# Nanobody design against an M15 family peptidase

The target is an M15 family peptidase from a Desulfobacterales bacterium.

Target sequence: MPNLTERDMLRLATCDVRWQMLLPKIAEKMWLMVIGGHRNEEKQNEAFRNGLTQVRWPNSKHNLEPSLAVDLAPLPLDWKNTRHFFELAAHVWAESLKNDVSVIWGGSFSFGDYGHFELR

Starting nanobody, numbered sequentially along its chain: DVQLVESGGGLVQAGGSLRLSCAASGFTVNKSVMEWGRQAPGKGREWVSGIKAGRGVTAYASSVKGRFTISRDNAKNTLYLQMNNLKPEDTALYYCARMDDEEPFRPRYYWGQGTQVTVSS

Predicted complex (target, then binder):
Amino acid sequence: MPNLTERDMLRLATCDVRWQMLLPKIAEKMWLMVIGGHRNEEKQNEAFRNGLTQVRWPNSKHNLEPSLAVDLAPLPLDWKNTRHFFELAAHVWAESLKNDVSVIWGGSFSFGDYGHFELR
Amino acid sequence: DVQLVESGGGLVQAGGSLRLSCAASGFTVNKSVMEWGRQAPGKGREWVSGIKAGRGVTAYASSVKGRFTISRDNAKNTLYLQMNNLKPEDTALYYCARMDDEEPFRPRYYWGQGTQVTVSS
């Protein structure tokens, strides 16, 4: 776990074991941060009120325990650098394929949730 | 309460070296993502290098890779940038930054005032 901060690891620990297996390997290939995993009802409703999600509790994969979803960002952080997020997605997909894990990327959603990844 | 103070800039001939320092207070350098950036006259800010908390995975912009080295001294709570084989295009105001990801969708950036590096032909 040397490529993840203590805060990254705490967030990752709220996610499905498949994310816990994949993320350290992805972090060896790309400089990234873990934004979040599990969101409880209070956090999901807050995210909905703040426009960060279009999904109400309990309908997000972030709401499962453990979470099937993880939010990531490439470093250096620039939310407008969509190419950098595509590079992140490529690394996630490459590692998921090696480990036979089916992953959906939020960048393929109509609203372009480029940091969001979830298990099928 | 967070302060970042850069020093070590100056005038140097092309091919020369400089070591920049960033003295930090109000937080612990090894528990944050720390970055060096620069801004040349008439240009926007450019990210130069970063170092993650903990074991300190480093990353570099392609324009400086192999020439610049980011490091830190946790006992002195100080970030460094060793700059070798300097070129005129490295002329810029160099600043250190702390990225605090406590609120990861809106990370807080703290910037130093910067130290001027000027590389003459």
């Amino acid at each position: 776990m040397p490529n993840l901060t203590e805060r990254d690891m705490l967030r990752l620990a709220t996610c499905d074991v498949r994310w816990q297996m994949l993320l350290p390997k992805i972090a060896e290939k790309m400089w990234l941060m873990v934004i979040g995993g599990h969101r409880n009802e209070e956090k999901q409703n807050e995210a909905f009120r703040n426009g960060l999600t279009q999904v109400r509790w309990p309908n997000s994969k972030h709401n499962l325990e453990p979470s099937l979803a993880v939010d990531l960002a490439p470093l250096p952080l620039d939310w407008k650098n969509t190419r950098h997020f595509f590079e992140l997605a490529a690394h996630v997909w490459a590692e998921s394929l090696k480990n036979d894990v089916s992953v959906i990327w939020g960048g393929s959603f109509s609203f372009g949730d480029y940091g969001h990844f979830e298990l099928r | 309460d967070v302060q970042l103070v850069e020093s070590g800039g100056g005038l140097v001939q092309a091919g020369g070296s400089l070591r920049l320092s960033c003295a930090a207070s109000g937080f612990t350098v090894n528990k944050s993502v720390m970055e060096w950036g620069r801004q040349a006259p008439g240009k926007g800010r450019e990210w130069v290098s970063g170092i993650k908390a903990g074991r300190g995975v480093t990353a570099y912009a392609s324009s400086v890779k192999g020439r610049f080295t980011i490091s830190r001294d946790n006992a002195k709570n100080t970030l460094y940038l060793q700059m070798n084989n300097l070129k005129p295009e490295d002329t810029a105001l160099y600043y250190c930054a702390r990225m605090d990801d406590e609120e990861p969708f809106r990370p807080r950036y703290y910037w130093g005032q910067g130290t001027q590096v000027t590389v003459s032909s």

All structures and binding effects described here are computed, and none has been measured.

## Step 1: P104F

The binder's P104, in CDR3, rests against target R11 and I35. What does phenylalanine do here?

The prediction is about level, and proline stays. F104 touches target K43 instead, while small contacts come and go elsewhere, so gains and losses may cancel.

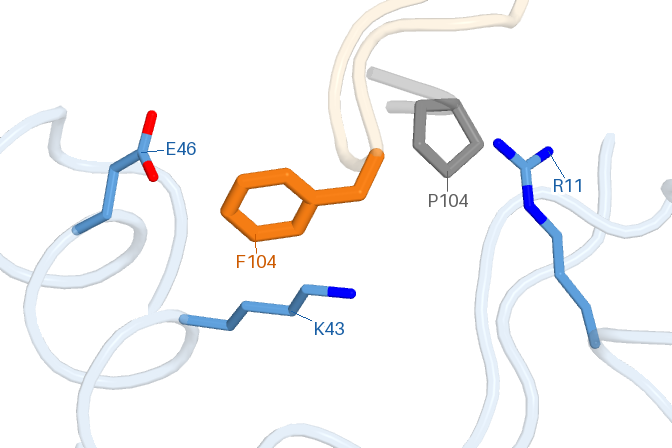
P104F near target R11, K43 and E46, with the old binder laid onto the new pose, the old side chain gray, the new one orange and target residues blue. These views use one predicted model apiece and draw its polar contacts as dashes; the text goes by what most predictions agree on, which may be fewer bonds.

## Step 2: D101R

Binder D101 forms salt bridges with target R7 and R11 and touches M33, but lies near the target's acidic D8. What if its charge is reversed?

The variant is expected to be a much weaker binder and is dropped. It has no reliable modelled pose. Arginine would forfeit the salt bridges and probably repel the target's arginines.

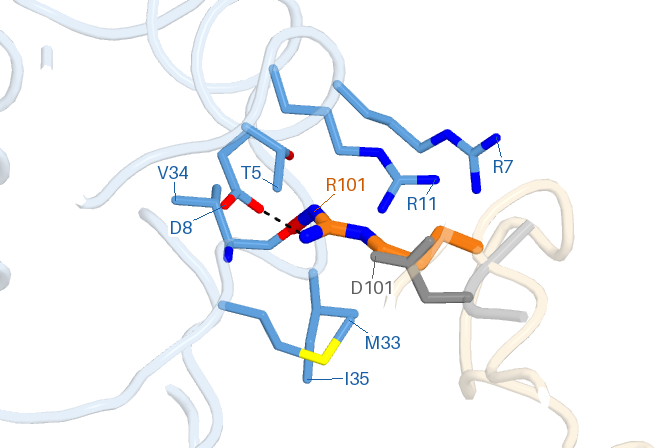
D101R with target R7, D8, R11 and M33.

## Step 3: D101M+P104S

What happens when methionine replaces the binder's salt-bridging D101 and serine replaces P104, which lies against target R11 and I35?

The pair comes out behind in the prediction and is set aside. Its placement is uncertain. Lost charge pairing or a floppier CDR3 without proline could each contribute.

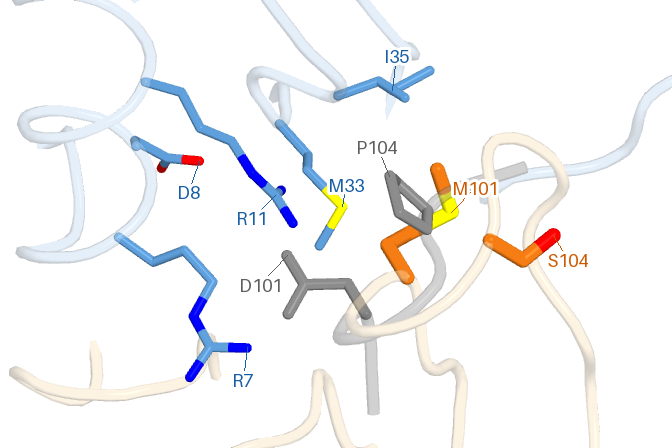
D101M+P104S with target R7, R11, M33 and I35.

## Step 4: I51M+K52F

In the binder's CDR2, I51 grazes target W31. K52 leans on W31, hydrogen bonds to the target backbone at N3 and L32, and pairs with target D8. How do methionine and phenylalanine compare?

Predicted binding is far weaker, and neither is kept. No dependable pose emerges. Phenylalanine cannot supply lysine's polar bonds, a plausible cause, although I51M may share the blame.

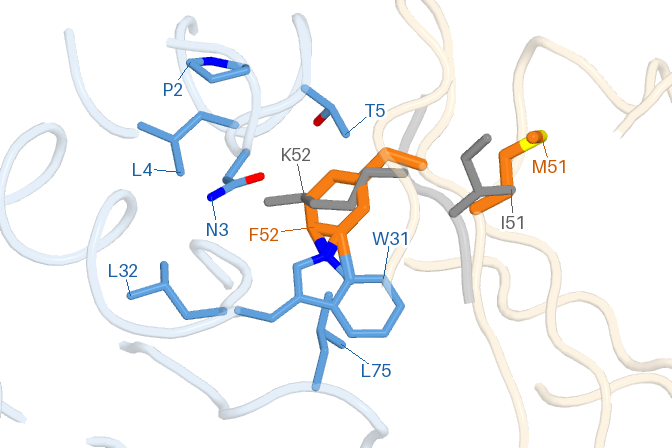
I51M+K52F with target N3, T5, W31 and L32.

## Step 5: M99W+E102W

Binder M99 brushes target M33 and L75, while E102 bonds through its backbone to target R11. What does tryptophan at both positions do?

This version is expected to be a weaker binder and is discarded. Without a trustworthy pose, contacts cannot explain why. The bulky rings may crowd the interface, or losing an acid near the target's arginines may matter.

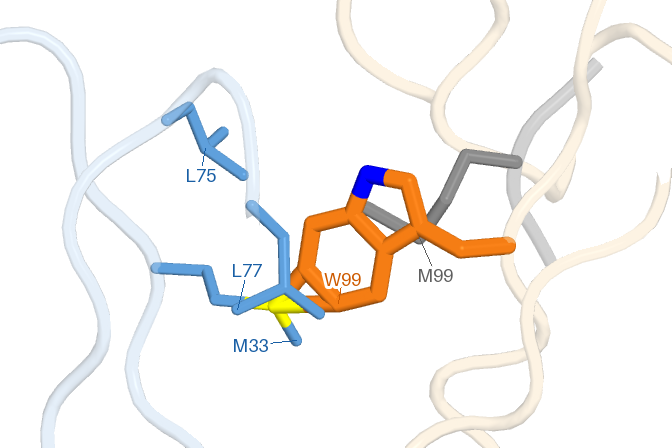
M99W with target M33, L75 and L77.

## Step 6: D101T

How does small, polar threonine fare in place of binder D101, the partner of target R7 and R11?

It falls behind in the prediction, so the starting nanobody remains the best design so far. The pose is unresolved. Threonine can hydrogen bond but cannot form salt bridges, which suggests that the negative charge matters.

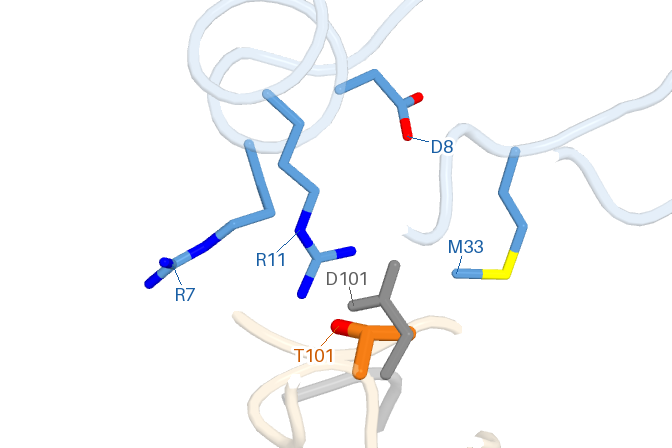
D101T with target R7, D8, R11 and M33.

## Step 7: V57S+R106K

Binder V57 sits against target N3, and binder R106 has no lasting contact with the target. What follows from serine and lysine in their places?

The pair comes out ahead in the prediction and becomes the best design so far. S57 still touches N3 and adds hydrogen bonds with target W31 and, backbone to backbone, with target P2. Binder K52 also settles against target T5 and L75, while K106 finds no steady partner. A small hydroxyl side chain seems to suit this polar spot, though neither replacement is tested alone.

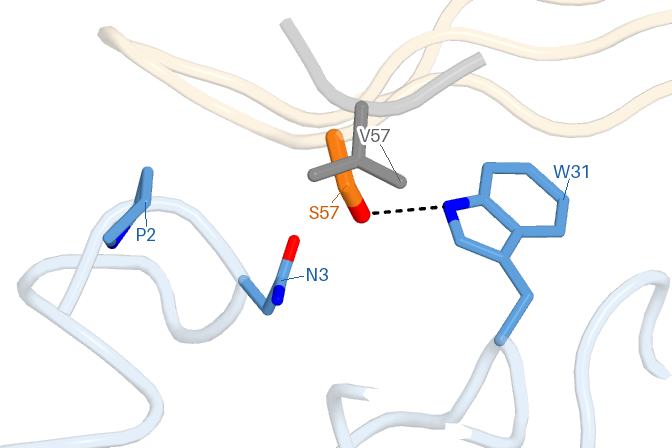
V57S with target P2, N3 and W31.

## Step 8: V33H

The binder's V33, in CDR1, touches target W31. What if it becomes histidine?

The result is expected to be a stronger binder, and H33 is carried forward. Histidine also lies against W31, while binder K52 leaves target L75 and binder S57 loses its backbone bond to W31. These contacts do not explain the gain, though a flat ring may fit against tryptophan better than valine does.

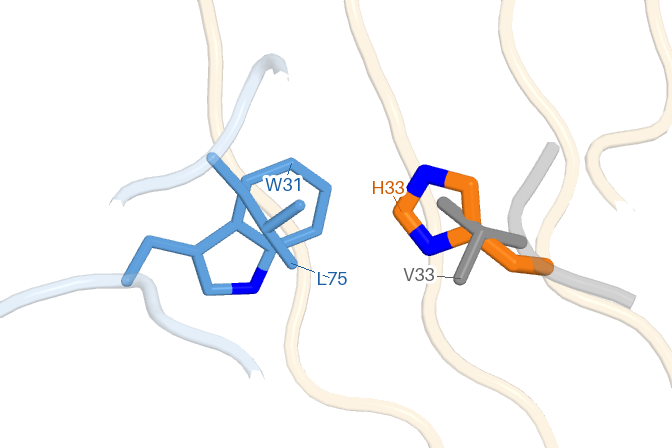
V33H with target W31 and L75.

## Step 9: R55K

Binder R55 only skims target M1 and P2. Does lysine make a difference?

Predicted binding hardly moves, so arginine stays. K55 rests on target P2, but exchanging one long, positive side chain for another at the rim probably matters little.

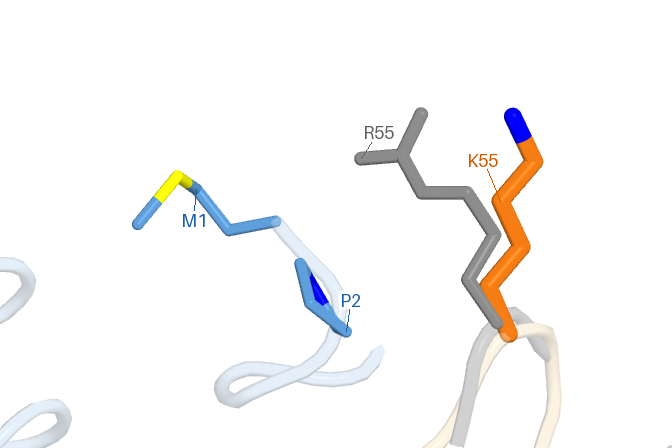
R55K with target M1 and P2.

## Step 10: K52V

Binder K52 bonds to the target backbone at N3 and L32, pairs with target D8, and touches T5 and W31. What does valine do in its place?

It comes out far behind in the prediction, and lysine is retained. The complex cannot be modelled with confidence. Valine is short and nonpolar, so the loss likely reflects lysine's missing reach and hydrogen bonds.

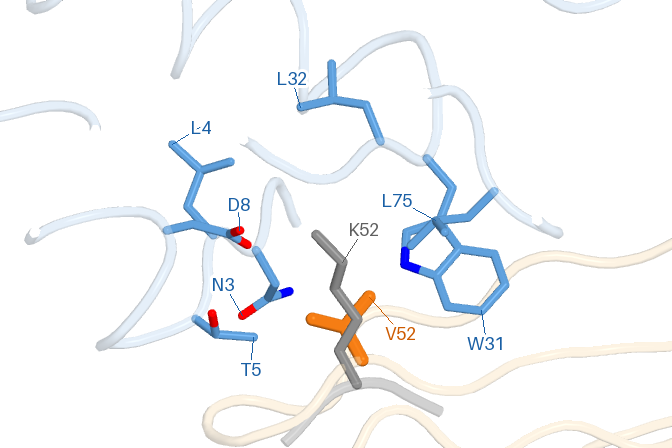
K52V with target N3, D8, W31 and L32.

## Step 11: M99L+F105N

Binder M99 lightly contacts target M33. Binder F105 lies against target I35, L52, D71 and W79, with a backbone bond to W79. How do leucine and asparagine fare?

Together they are expected to make a stronger binder, and both join the best design so far. L99 nestles against target M33 and L77. N105 pairs backbone to backbone with target I35 and hydrogen bonds to target D71. Among other shifts, binder P107 reaches target W79, and binder D100 loses its salt bridge to target R7. Leucine plausibly suits the hydrophobic patch, but this step alone cannot divide the credit.

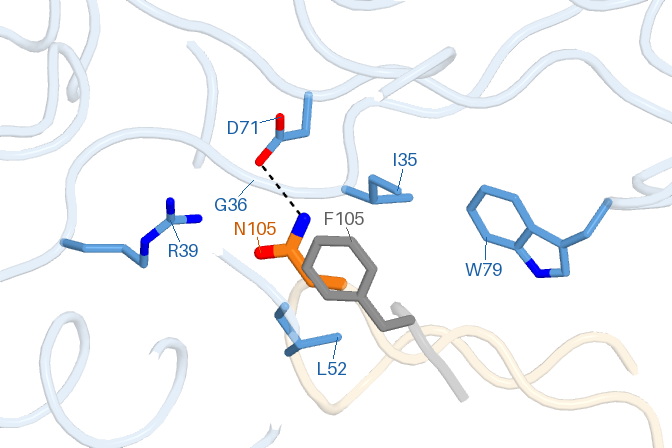
F105N with target I35, L52, D71 and W79.

## Step 12: G50A+A53V

Binder G50 just reaches target W31, and binder A53 touches target T5. What happens when each grows a little?

The prediction puts this variant far behind, and it is dropped. A50 presses on W31 and V53 stays on T5, but binder S57 loses its hydrogen bond to W31 and binder E102 leaves target R7. The added bulk may nudge CDR2 out of position, with either replacement possibly responsible.

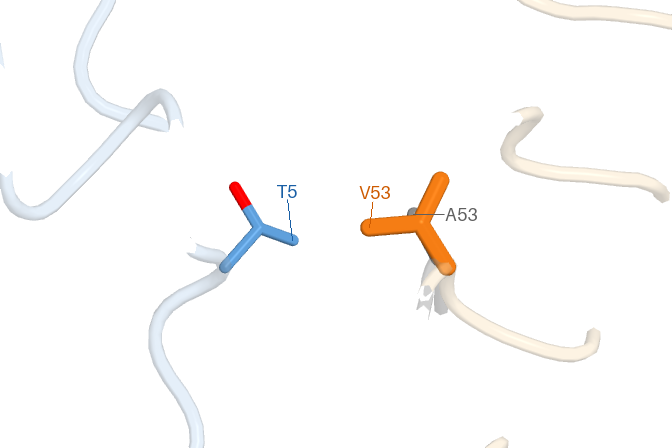
A53V with target T5.

## Step 13: N105F

Binder N105 bonds with target I35 and D71. What if phenylalanine returns while L99 stays?

The two designs are roughly tied in the prediction, so N105 remains. F105 keeps the backbone bond to I35 and spreads over target G36, G37, R39, H62 and D71. Since either side chain serves, the gain in step 11 probably owes more to M99L.

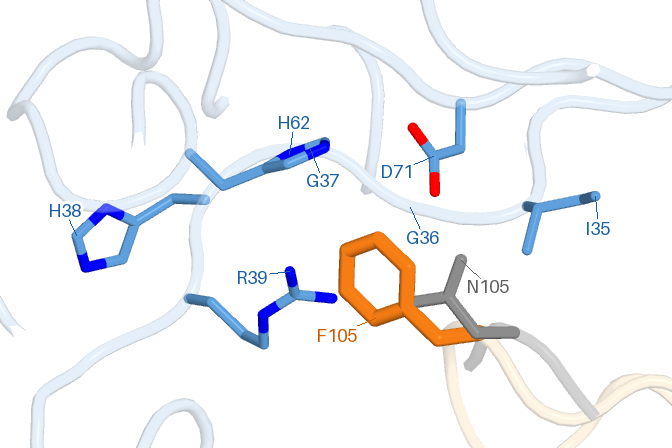
N105F with target I35, G36, R39, H62 and D71.

## Step 14: L99F

Binder L99 lies against target M33 and L77. How does a larger, aromatic side chain compare?

A much weaker binder is expected, and leucine stays. F99 keeps those contacts and adds target L75, but binder H33 loses L75. The hydrogen bonds from binder S57 to target W31 and from binder E102 to target R11 also disappear. The ring seems to win its place at the expense of other contacts.

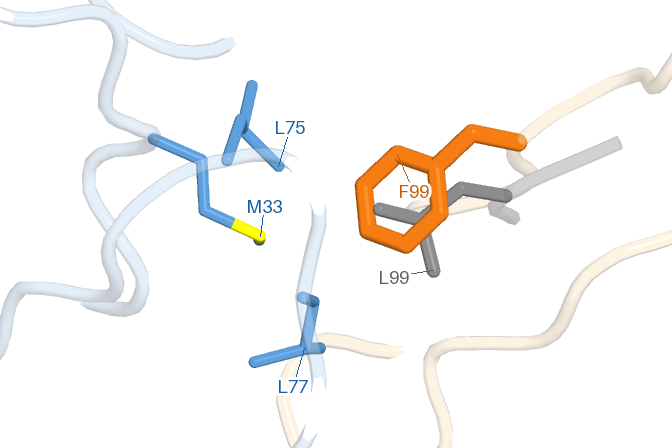
L99F with target M33, L75 and L77.

## Step 15: T58W

Binder T58 makes only glancing contact with target W31. What does tryptophan change?

The prediction is essentially unchanged, and threonine is kept. W58 is just as loosely engaged, although binder S57 makes a backbone bond with target P2. The side chain probably points away from the interface.

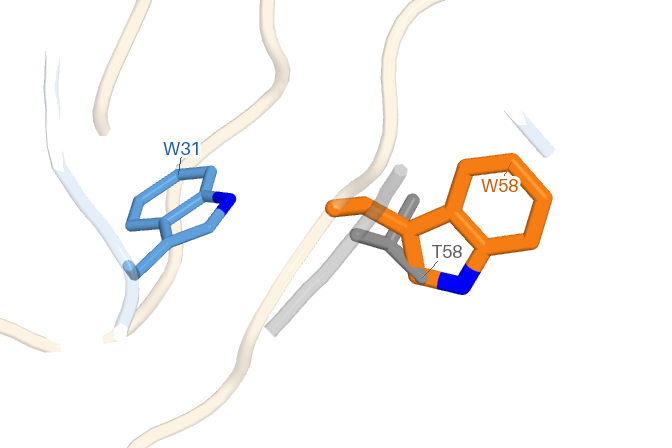
T58W with target W31.

## Step 16: K52V+D101Q

Binder K52 bonds to the target backbone at N3 and L32, and binder D101 pairs with target R7 and R11. What if both become neutral?

The variant lands far behind in the prediction and is rejected. No convincing pose is found. K52V was already very costly alone, so glutamine's share is unclear, though it cannot form aspartate's salt bridges.

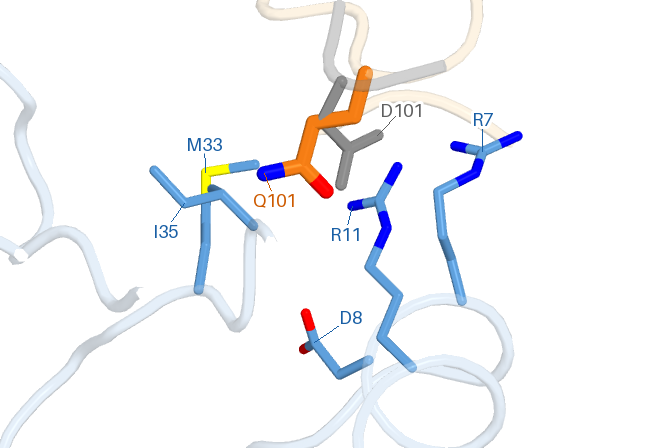
D101Q with target R7, D8 and R11, the variant laid onto the earlier design's pose.

## Step 17: G50M+N105Q

Binder G50 scarcely meets target W31, while binder N105 bonds with target I35 and D71. What do longer side chains do at both positions?

They are expected to give a weaker binder, and neither is adopted. M50 reaches target W31, L75 and P76, and Q105 preserves the bonds to I35 and D71. However, binder S57 loses its hydrogen bond to W31, and binder D101 its salt bridge to target R11. As in step 12, filling position 50 may displace polar contacts, but that position never changes alone.

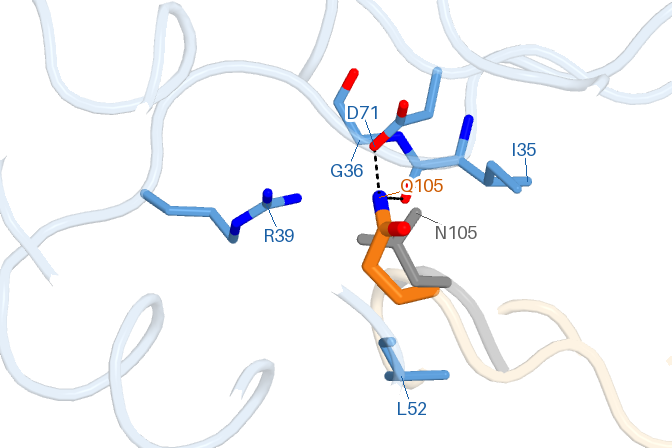
N105Q with target I35, G36, R39, L52 and D71.

## Which design is best overall?

The design from step 11, carrying V33H+V57S+M99L+F105N+R106K, comes out far ahead of the start in the prediction, and its interface is modelled with confidence.

Final sequence: DVQLVESGGGLVQAGGSLRLSCAASGFTVNKSHMEWGRQAPGKGREWVSGIKAGRGSTAYASSVKGRFTISRDNAKNTLYLQMNNLKPEDTALYYCARLDDEEPNKPRYYWGQGTQVTVSS

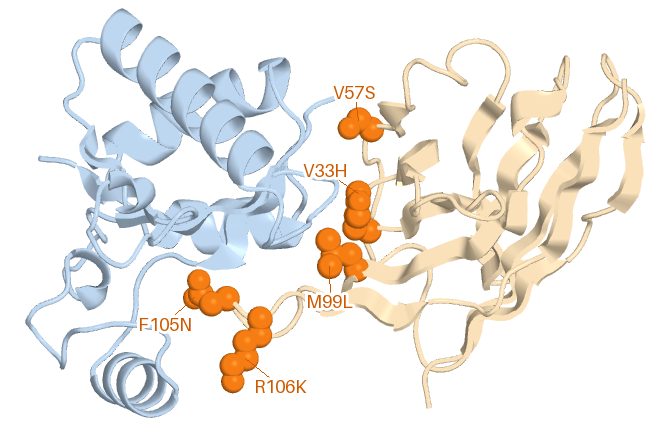
The final complex, with the target pale blue, the binder pale orange and side chains that differ from the start as orange spheres.

## What does this target want from a binder?

The predictions favor charged anchors at binder positions 52 and 101: a lysine that reaches the target backbone at N3 and L32, and an aspartate facing target R7 and R11. Around target W31, they favor histidine at binder position 33 and probably a small hydrogen-bonding residue such as serine at 57. The target's hydrophobic M33 and L77 appear best met by a medium-sized aliphatic side chain, leucine, at binder position 99.

Binder position 105 accepts asparagine or phenylalanine, both able to keep a backbone bond to target I35. The replacements tried singly at 55, 58 and 104 make little predicted difference.

The predictions disfavor removing either anchor, placing an aromatic ring at 99 and, less certainly, enlarging binder G50 or A53. Extra packing tends not to pay here when it costs existing hydrogen bonds or salt bridges.